Mutating a minibinder against a bacterial L,D-transpeptidase catalytic domain

The binder covered a surface formed by two loop segments of the target, a bacterial L,D-TPase catalytic domain-containing protein. One segment is highly charged and mostly acidic, and the other is rich in proline.

Target sequence: MSDIEVYSDGIVIFDGKKYKAAIGRSGVTNNKAEGDGGSPAGCFPIRKIFFRKDKISVPETSFVIEAIGDDMGWSDDPEREEYNTLIKLPYEGSHEKLWREDDLYDLIVVLGYNDDPPISGKGSAIFMHVARPVYTPTEGCVALSLENLKEILEKAGRDTRVCIRE

Starting binder, 79 residues: SIIPILERMLAEARATAERLRNILAGFRQEYSGISKGEMKRRAPAAFRQFMSERMKLMATLYFVNTLKQMIRQAEEALQ

This is the structural model for those sequences.
């Protein structure tokens, strides 16, 4: 099974098919830092899937999958031990809430960037997630339509990686 | 087993991180309301110390997380 190839021009190639994507507003970088808006170059394992059980049906996937709770956050605070991990709300450090009011986190694919263990400040919360209709650039994530994400996850095997290329 | 040694090291690393966080909080209180760029211009020695302590904290947190991984690995080896 091939890997999911993400290119700096917003094209994703997987299993011989092309998909439209948005990437970080700063493009692809080999030297990512927290807040730089860049998508990290490299190949990353898929760690886990999160989804809004109240908004979409459970996607078919070979990966571990969990419904998003309204008490789930993701720490982006480089001065805390929990940097770049799932955390429970309320949380006093800097973080994202995974329960969003928009559709962007209806489906989240967690990528293994800077997580083994995290190096504080080198970037956090690198996901594949749902794109805005006009594919607005992200802060570093890779965004695709909900339908394309579902298709990719259905076909991806447990060893499939996401490779972000310059 | 090596686990008690690793746990002592983890406790010490966490204590170091807490001390560094308190030092950084002190800087933030003293220079409250100004940007890092303004601090660098107005108090360059204090700015250098702040950045140095912040780097030490971030390195210490990496060490904390490495120790946590080593403990998990050692626990799995006992299974």
């Amino acid at each position: 099974m091939s890997d999911i190839e993400v290119y700096s021009d917003g094209i994703v190639i997987f299993d011989g098919k092309k998909y439209k994507a948005a990437i970080g507003r700063s493009g692809v970088t080999n030297n990512k830092a927290e807040g730089d808006g860049g998508s990290p170059a490299g190949c990353f394992p898929i760690r886990k899937i999160f989804f809004r059980k109240d908004k979409i049906s459970v996607p078919e996937t070979s990966f571990v999958i969990e419904a998003i709770g309204d008490d789930m956050g993701w720490s982006d605070d480089p001065e805390r031990e929990e940097y770049n991990t799932l955390i429970k709300l309320p949380y006093e450090g800097s973080h994202e809430k995974l329960w969003r009011e928009d559709d962007l986190y209806d489906l989240i694919v967690v990528l293994g960037y800077n997580d083994d263990p995290p190096i504080s400040g080198k970037g956090s919360a690198i996901f594949m997630h749902v794109a805005r209709p006009v594919y607005t650039p992200t802060e570093g994530c890779v965004a695709l339509s909900l339908e394309n994400l579902k298709e990719i996850l259905e076909k991806a095997g447990r060893d499939t990686r996401v490779c972000i290329r310059e | 087993s090596i686990i008690p040694i690793l746990e002592r090291m983890l406790a010490e690393a966490r204590a170091t991180a807490e001390r560094l966080r308190n030092i950084l909080a002190g800087f933030r209180q003293e220079y409250s309301g100004i940007s890092k760029g303004e601090m660098k211009r107005r108090a360059p020695a204090a700015f250098r110390q702040f950045m140095s302590e912040r780097m030490k904290l971030m390195a210490t947190l990496y060490f904390v997380n490495t120790l946590k991984q080593m403990i998990r690995q050692a626990e799995e080896a006992l299974q």

The charged segment runs from target P78 through E79 and R80 to E81, and the other from D116 to G121. The binder met them with its first and third helices. All structures here were computed, and every effect on binding was a model's judgement rather than a measurement. Each variant was built on, and compared with, the best design so far, which I call the template. Mutations always refer to the binder.

1. The L57K, M58Y, L61E variant, modelled with the target, was seemingly a far weaker binder. On the template's third helix, L57 lay against target E79, M58 against P78 and S120, and L61 along E79, R80 and E81. The variant had no reliable pose. Burying new charges, especially a glutamate beside acidic residues, may have been costly, but the mutations could not be separated.

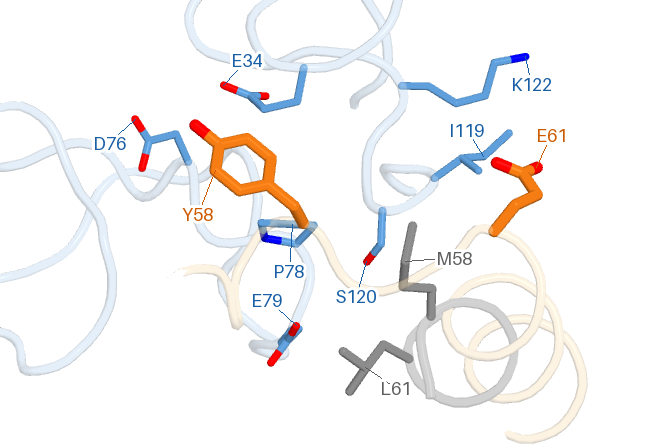
L61E and M58Y laid onto the template's pose near target P78, E79 and S120, with old side chains gray, new ones orange and target residues blue. In every panel, a dashed line is a polar contact in that particular model; the discussion ignores those that don't recur across predictions.

2. Per the model, binding after L24V and K68Q moved sharply downward. L24, on the first helix, had only grazed target E79, whereas K68, on the third, formed a salt bridge with E81. No convincing complex emerged. Losing that charge pair was a plausible cause, though the smaller valine could also have contributed.

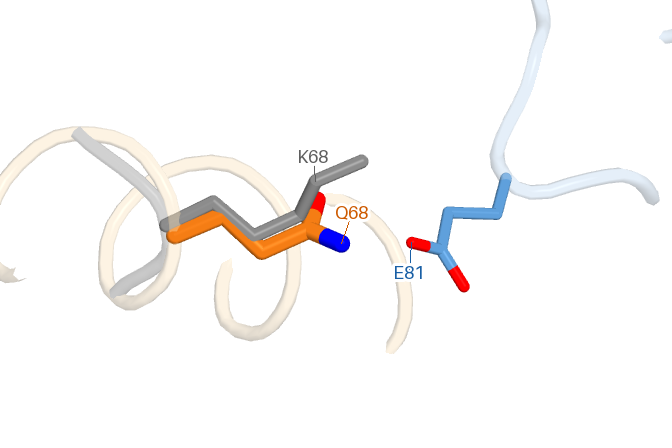
K68Q overlaid on the template's pose beside target E81.

3. Swapping in R14Q left a much weaker predicted binder. R14 had reached from the first helix to form a salt bridge with target E81. Glutamine can hydrogen-bond but carries no charge, and the model could no longer place the binder with confidence. This lone mutation suggested that the charge pair helped anchor the interface.

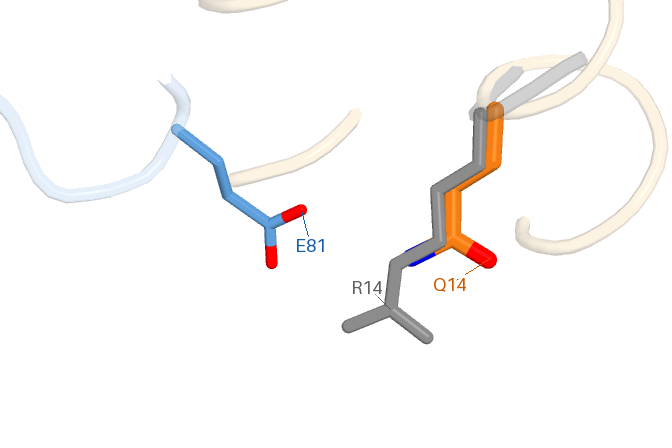
R14Q on the template's pose, with target E81.

4. In this model, R14K with R54Y appeared to leave the binder far worse at binding. The arginines had formed salt bridges with target E81 and E79, respectively, and the variant's pose was uncertain. Lysine keeps the charge but is shorter and offers fewer hydrogen bonds, while tyrosine drops the charge entirely. Either could have mattered.

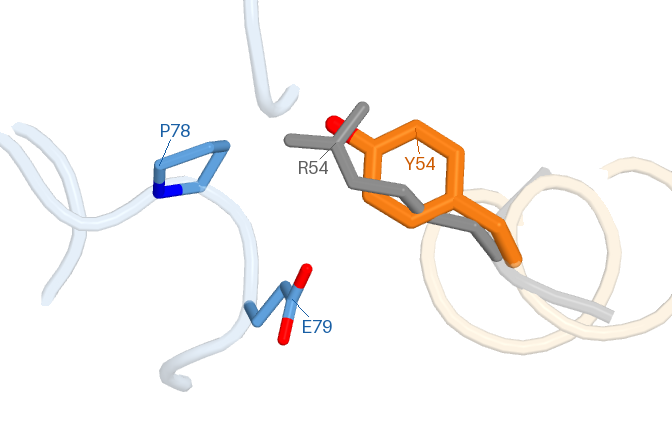
R54Y superimposed on the template's pose near target P78 and E79.

5. The binder bearing R28V, R54F and L61F underperformed the template by a wide margin in the prediction. Both R28, on the first helix, and R54, on the third, had paired with target E79. Their hydrophobic replacements could not offset its charge, and a phenylalanine at 61 may have crowded the loop. No dependable pose remained to check this against.

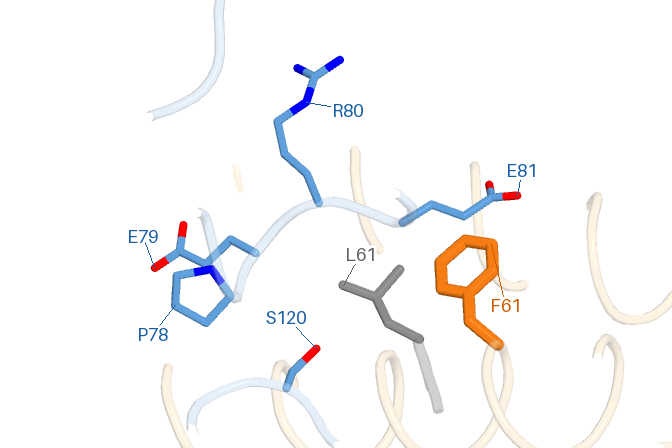
L61F placed on the template's pose, facing target E79, R80 and E81.

6. The L57A, Q69S variant was seemingly a much weaker binder in the modelled complex. Alanine lost the leucine's steady contact with target E79, and serine only brushed D116, to which Q69 had hydrogen-bonded from the third helix. Both side chains were probably too short for their partners.

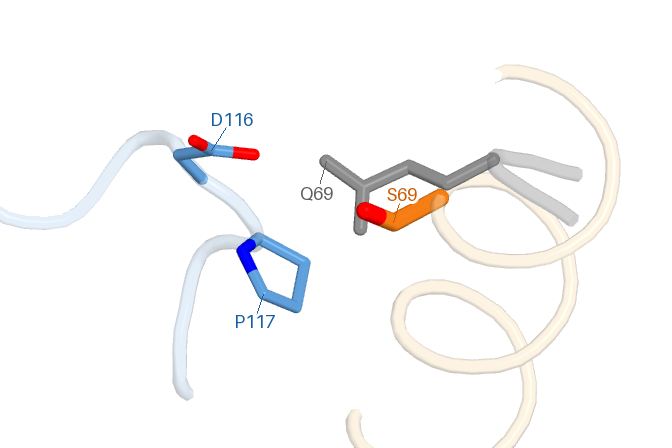
Q69S beside target D116 and P117.

7. Predicted binding after R14H and R21H fell steeply, with no trustworthy pose. R21, on the first helix, had sat near the like charge of target R80, so a mostly neutral histidine might have eased some repulsion. However, histidine at 14 would hardly replace the salt bridge to E81, and variant 3 had already shown that position to be sensitive.

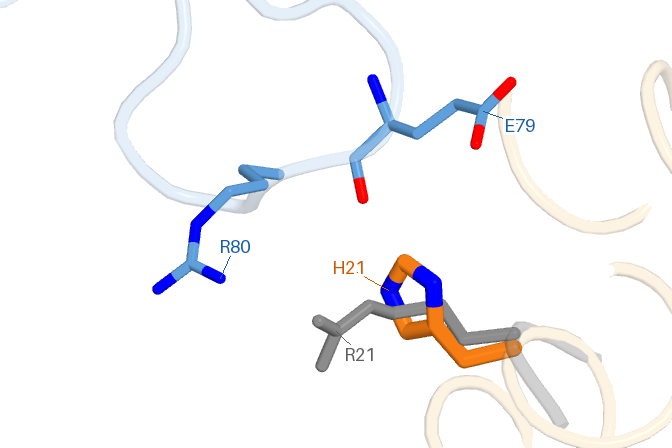
R21H laid onto the template's pose near target E79 and R80.

8. Swapping in R14A, M58H and L61E left the binder far weaker by the model's estimate, and its placement was unresolved. Alanine removed the charge that had paired with target E81, glutamate brought negative charge toward the same acidic loop, and histidine replaced the methionine resting on P78 and S120. Any of these could have contributed.

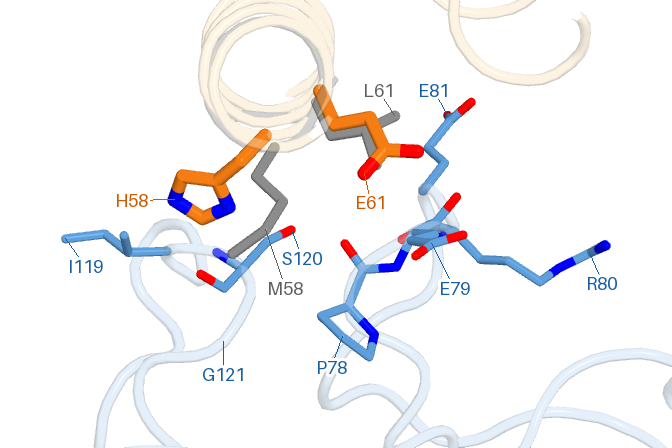
M58H and L61E on the template's pose, with target P78 to E81 and S120.

9. In this model, M58Y alone appeared to make the binder better at binding, and it became the template. Tyrosine lay against target P78 and S120, as methionine had. Aromatic rings often pack well on proline, which may explain the gain even though binder R54 lost its salt bridge to E79. In hindsight, variant 1 probably suffered from its other mutations.

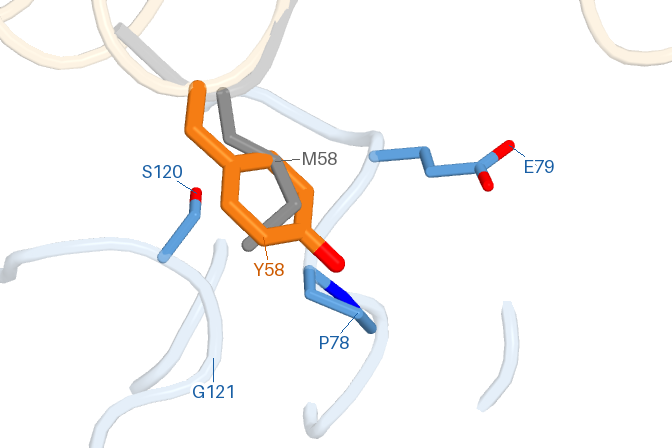
M58Y next to target P78 and S120.

10. The binder bearing Y58R and N65R was predicted to outperform the template, and both mutations were carried forward. N65, on the third helix, had hydrogen-bonded to the backbone of target E81 and rested on P117. Arginine kept those contacts, added hydrogen bonds to S120 and the backbones of R80 and P118, and also packed against P118. R58 still touched S120 but lost P78. I inferred that R65, tying both loop segments together, drove the gain, although it was not tested alone.

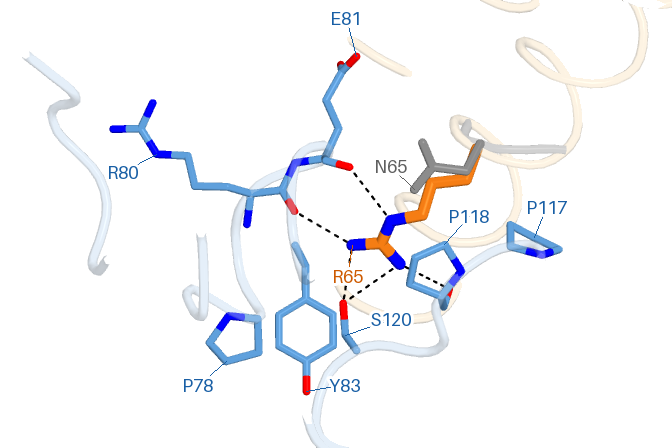
N65R among target R80, E81, P117, P118 and S120.

11. The R21E variant, modelled with the target, was seemingly a far weaker binder. In the template, R21 packed against target E79 and R80 despite sharing the latter's charge. Glutamate could in principle have paired with R80, yet no well-defined pose was found. Repulsion from neighboring E79, or the loss of arginine's long packing surface, may have outweighed that attraction.

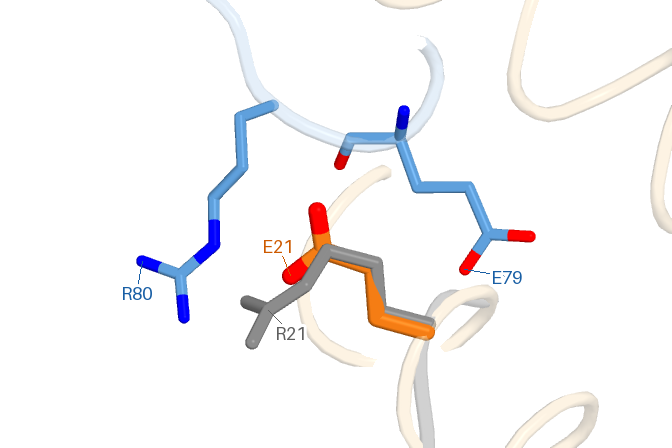
R21E overlaid on the template's pose beside target E79 and R80.

12. Per the model, binding after E30K stayed about level, and the template was unchanged. Neither side chain at this first-helix position made steady contact with the target, which probably explained why even a charge reversal mattered so little.

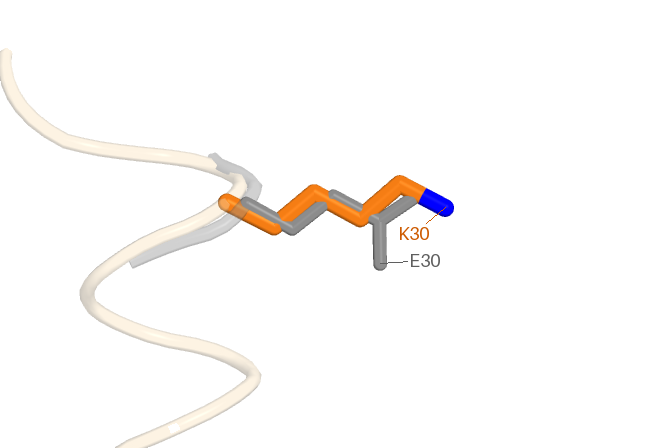
E30K, with no target residue close enough to draw.

13. Swapping in Q29K left a roughly equal predicted binder, and the mutation was not kept. This neighboring position also stayed clear of the target before and after. Extra positive charge seemed of little use without a partner in reach.

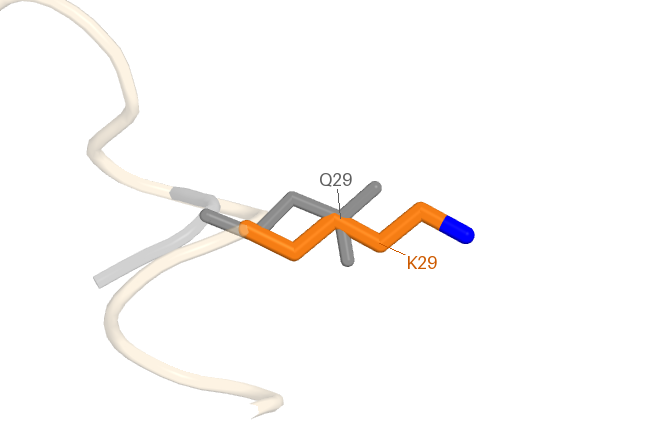
Q29K, with no target residue within drawing range.

14. In this model, R28K, M51D and R58Y together appeared to improve binding, and this variant became the template. K28 preserved the salt bridge to target E79, while position 51, on the third helix, had no lasting target contact either way. Y58 regained the packing on P78 and kept S120. That made tyrosine the likeliest contributor, in line with variant 9, though it was not isolated here.

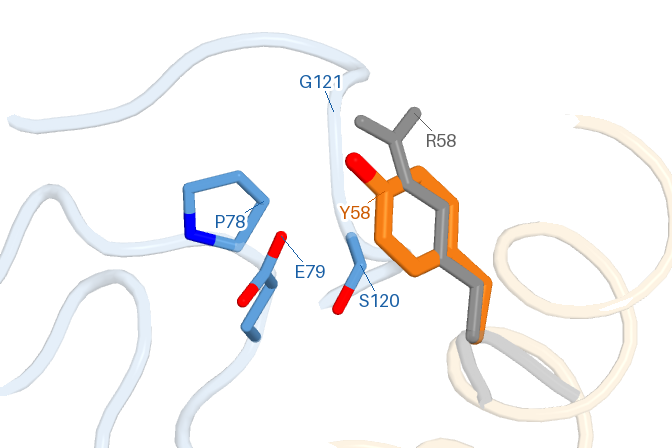
R58Y beside target P78 and S120.

15. The binder bearing L61H and Y62W fell far short of the template in predicted binding. H61 still lay against target R80 and E81 but lost E79, as did binder R21. Next along the third helix, W62 kept the tyrosine's contact with P117 but lost I119. Both new rings seemed to fit the loops less closely.

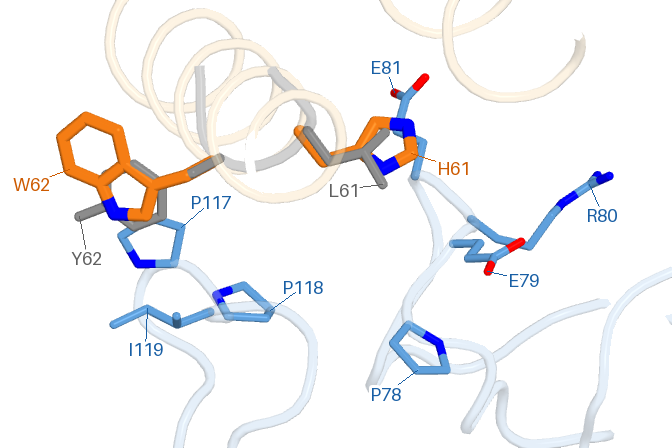
L61H and Y62W facing target E79 to E81 and P117 to I119.

16. The L24F, R65V variant was seemingly a much weaker binder when modelled. L24 had packed on target E79 in this template, but phenylalanine scarcely reached it. V65 retained only the contact with P117, since its side chain cannot hydrogen-bond, and binder K68 lost its salt bridge to E81. Removing the arginine's network was probably the larger cost.

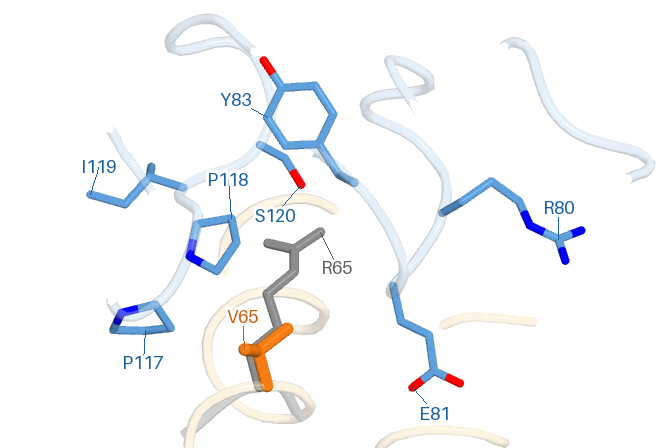
R65V near target R80, E81, P117, P118 and S120.

17. Per the model, binding after R65Y dropped sharply. Tyrosine packed on target P117 and P118 and hydrogen-bonded to D116, but gave up the arginine's bonds to the backbone and S120. Binder Y62 also lost I119, and Q69 lost D116 and P117. Bulk and a hydroxyl apparently could not replace a flexible side chain able to donate hydrogen bonds to both segments.

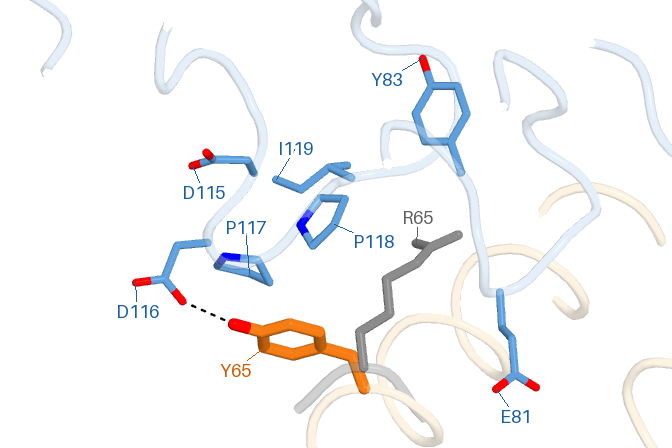
R65Y alongside target D116, P117 and P118.

18. Swapping in Y58M and V64I left a weaker predicted binder, so neither was kept. Methionine lay against target E79 instead of P78 and S120, while isoleucine, further along the third helix, touched E81 just as valine had. The loss probably came from position 58, mirroring variant 9, though isoleucine could not be ruled out.

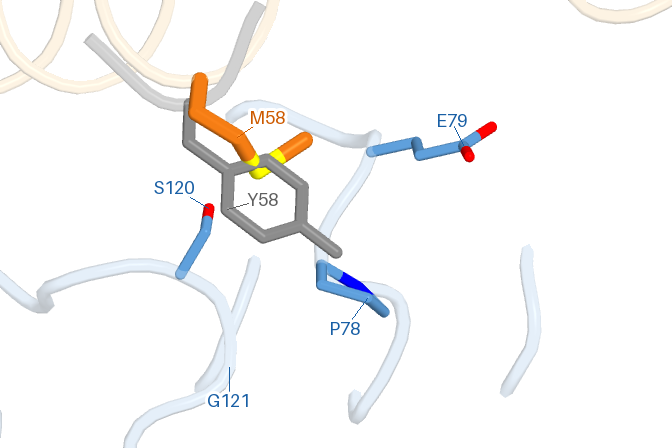
Y58M near target P78, E79 and S120.

The best design overall was variant 14, carrying R28K, M51D, M58Y and N65R relative to the start. It was predicted to bind far better than the starting binder, with a confidently modelled interface.

Final sequence: SIIPILERMLAEARATAERLRNILAGFKQEYSGISKGEMKRRAPAAFRQFDSERMKLYATLYFVRTLKQMIRQAEEALQ

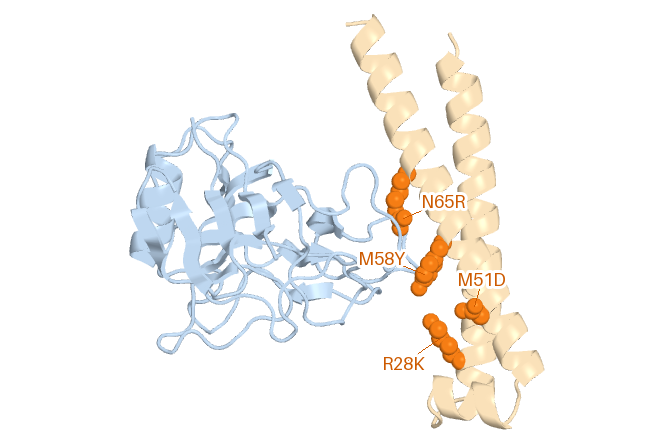
The final complex, with the target pale blue, the binder pale orange and side chains that differ from the start as orange spheres.

For this target, the predictions favored positive side chains aimed at its exposed glutamates: binder R14 and K68 at E81, and lysine or arginine at 28 for E79. They favored arginine at 65 to hydrogen-bond across both loop segments, and at 21 despite nearby target R80. The preferred packing came from binder Y58 on target P78 and S120, Y62 on P117 and I119, and L24, L57, L61 and V64 along the acidic loop, with Q69 reaching D116. Several of these preferences rested only on combined mutations.

The predictions argued against neutralizing position 14, placing acidic residues against the E79 to E81 stretch, shortening 57 and 69 together, or putting valine or tyrosine at 65. Adding positive charge away from the interface brought no predicted benefit.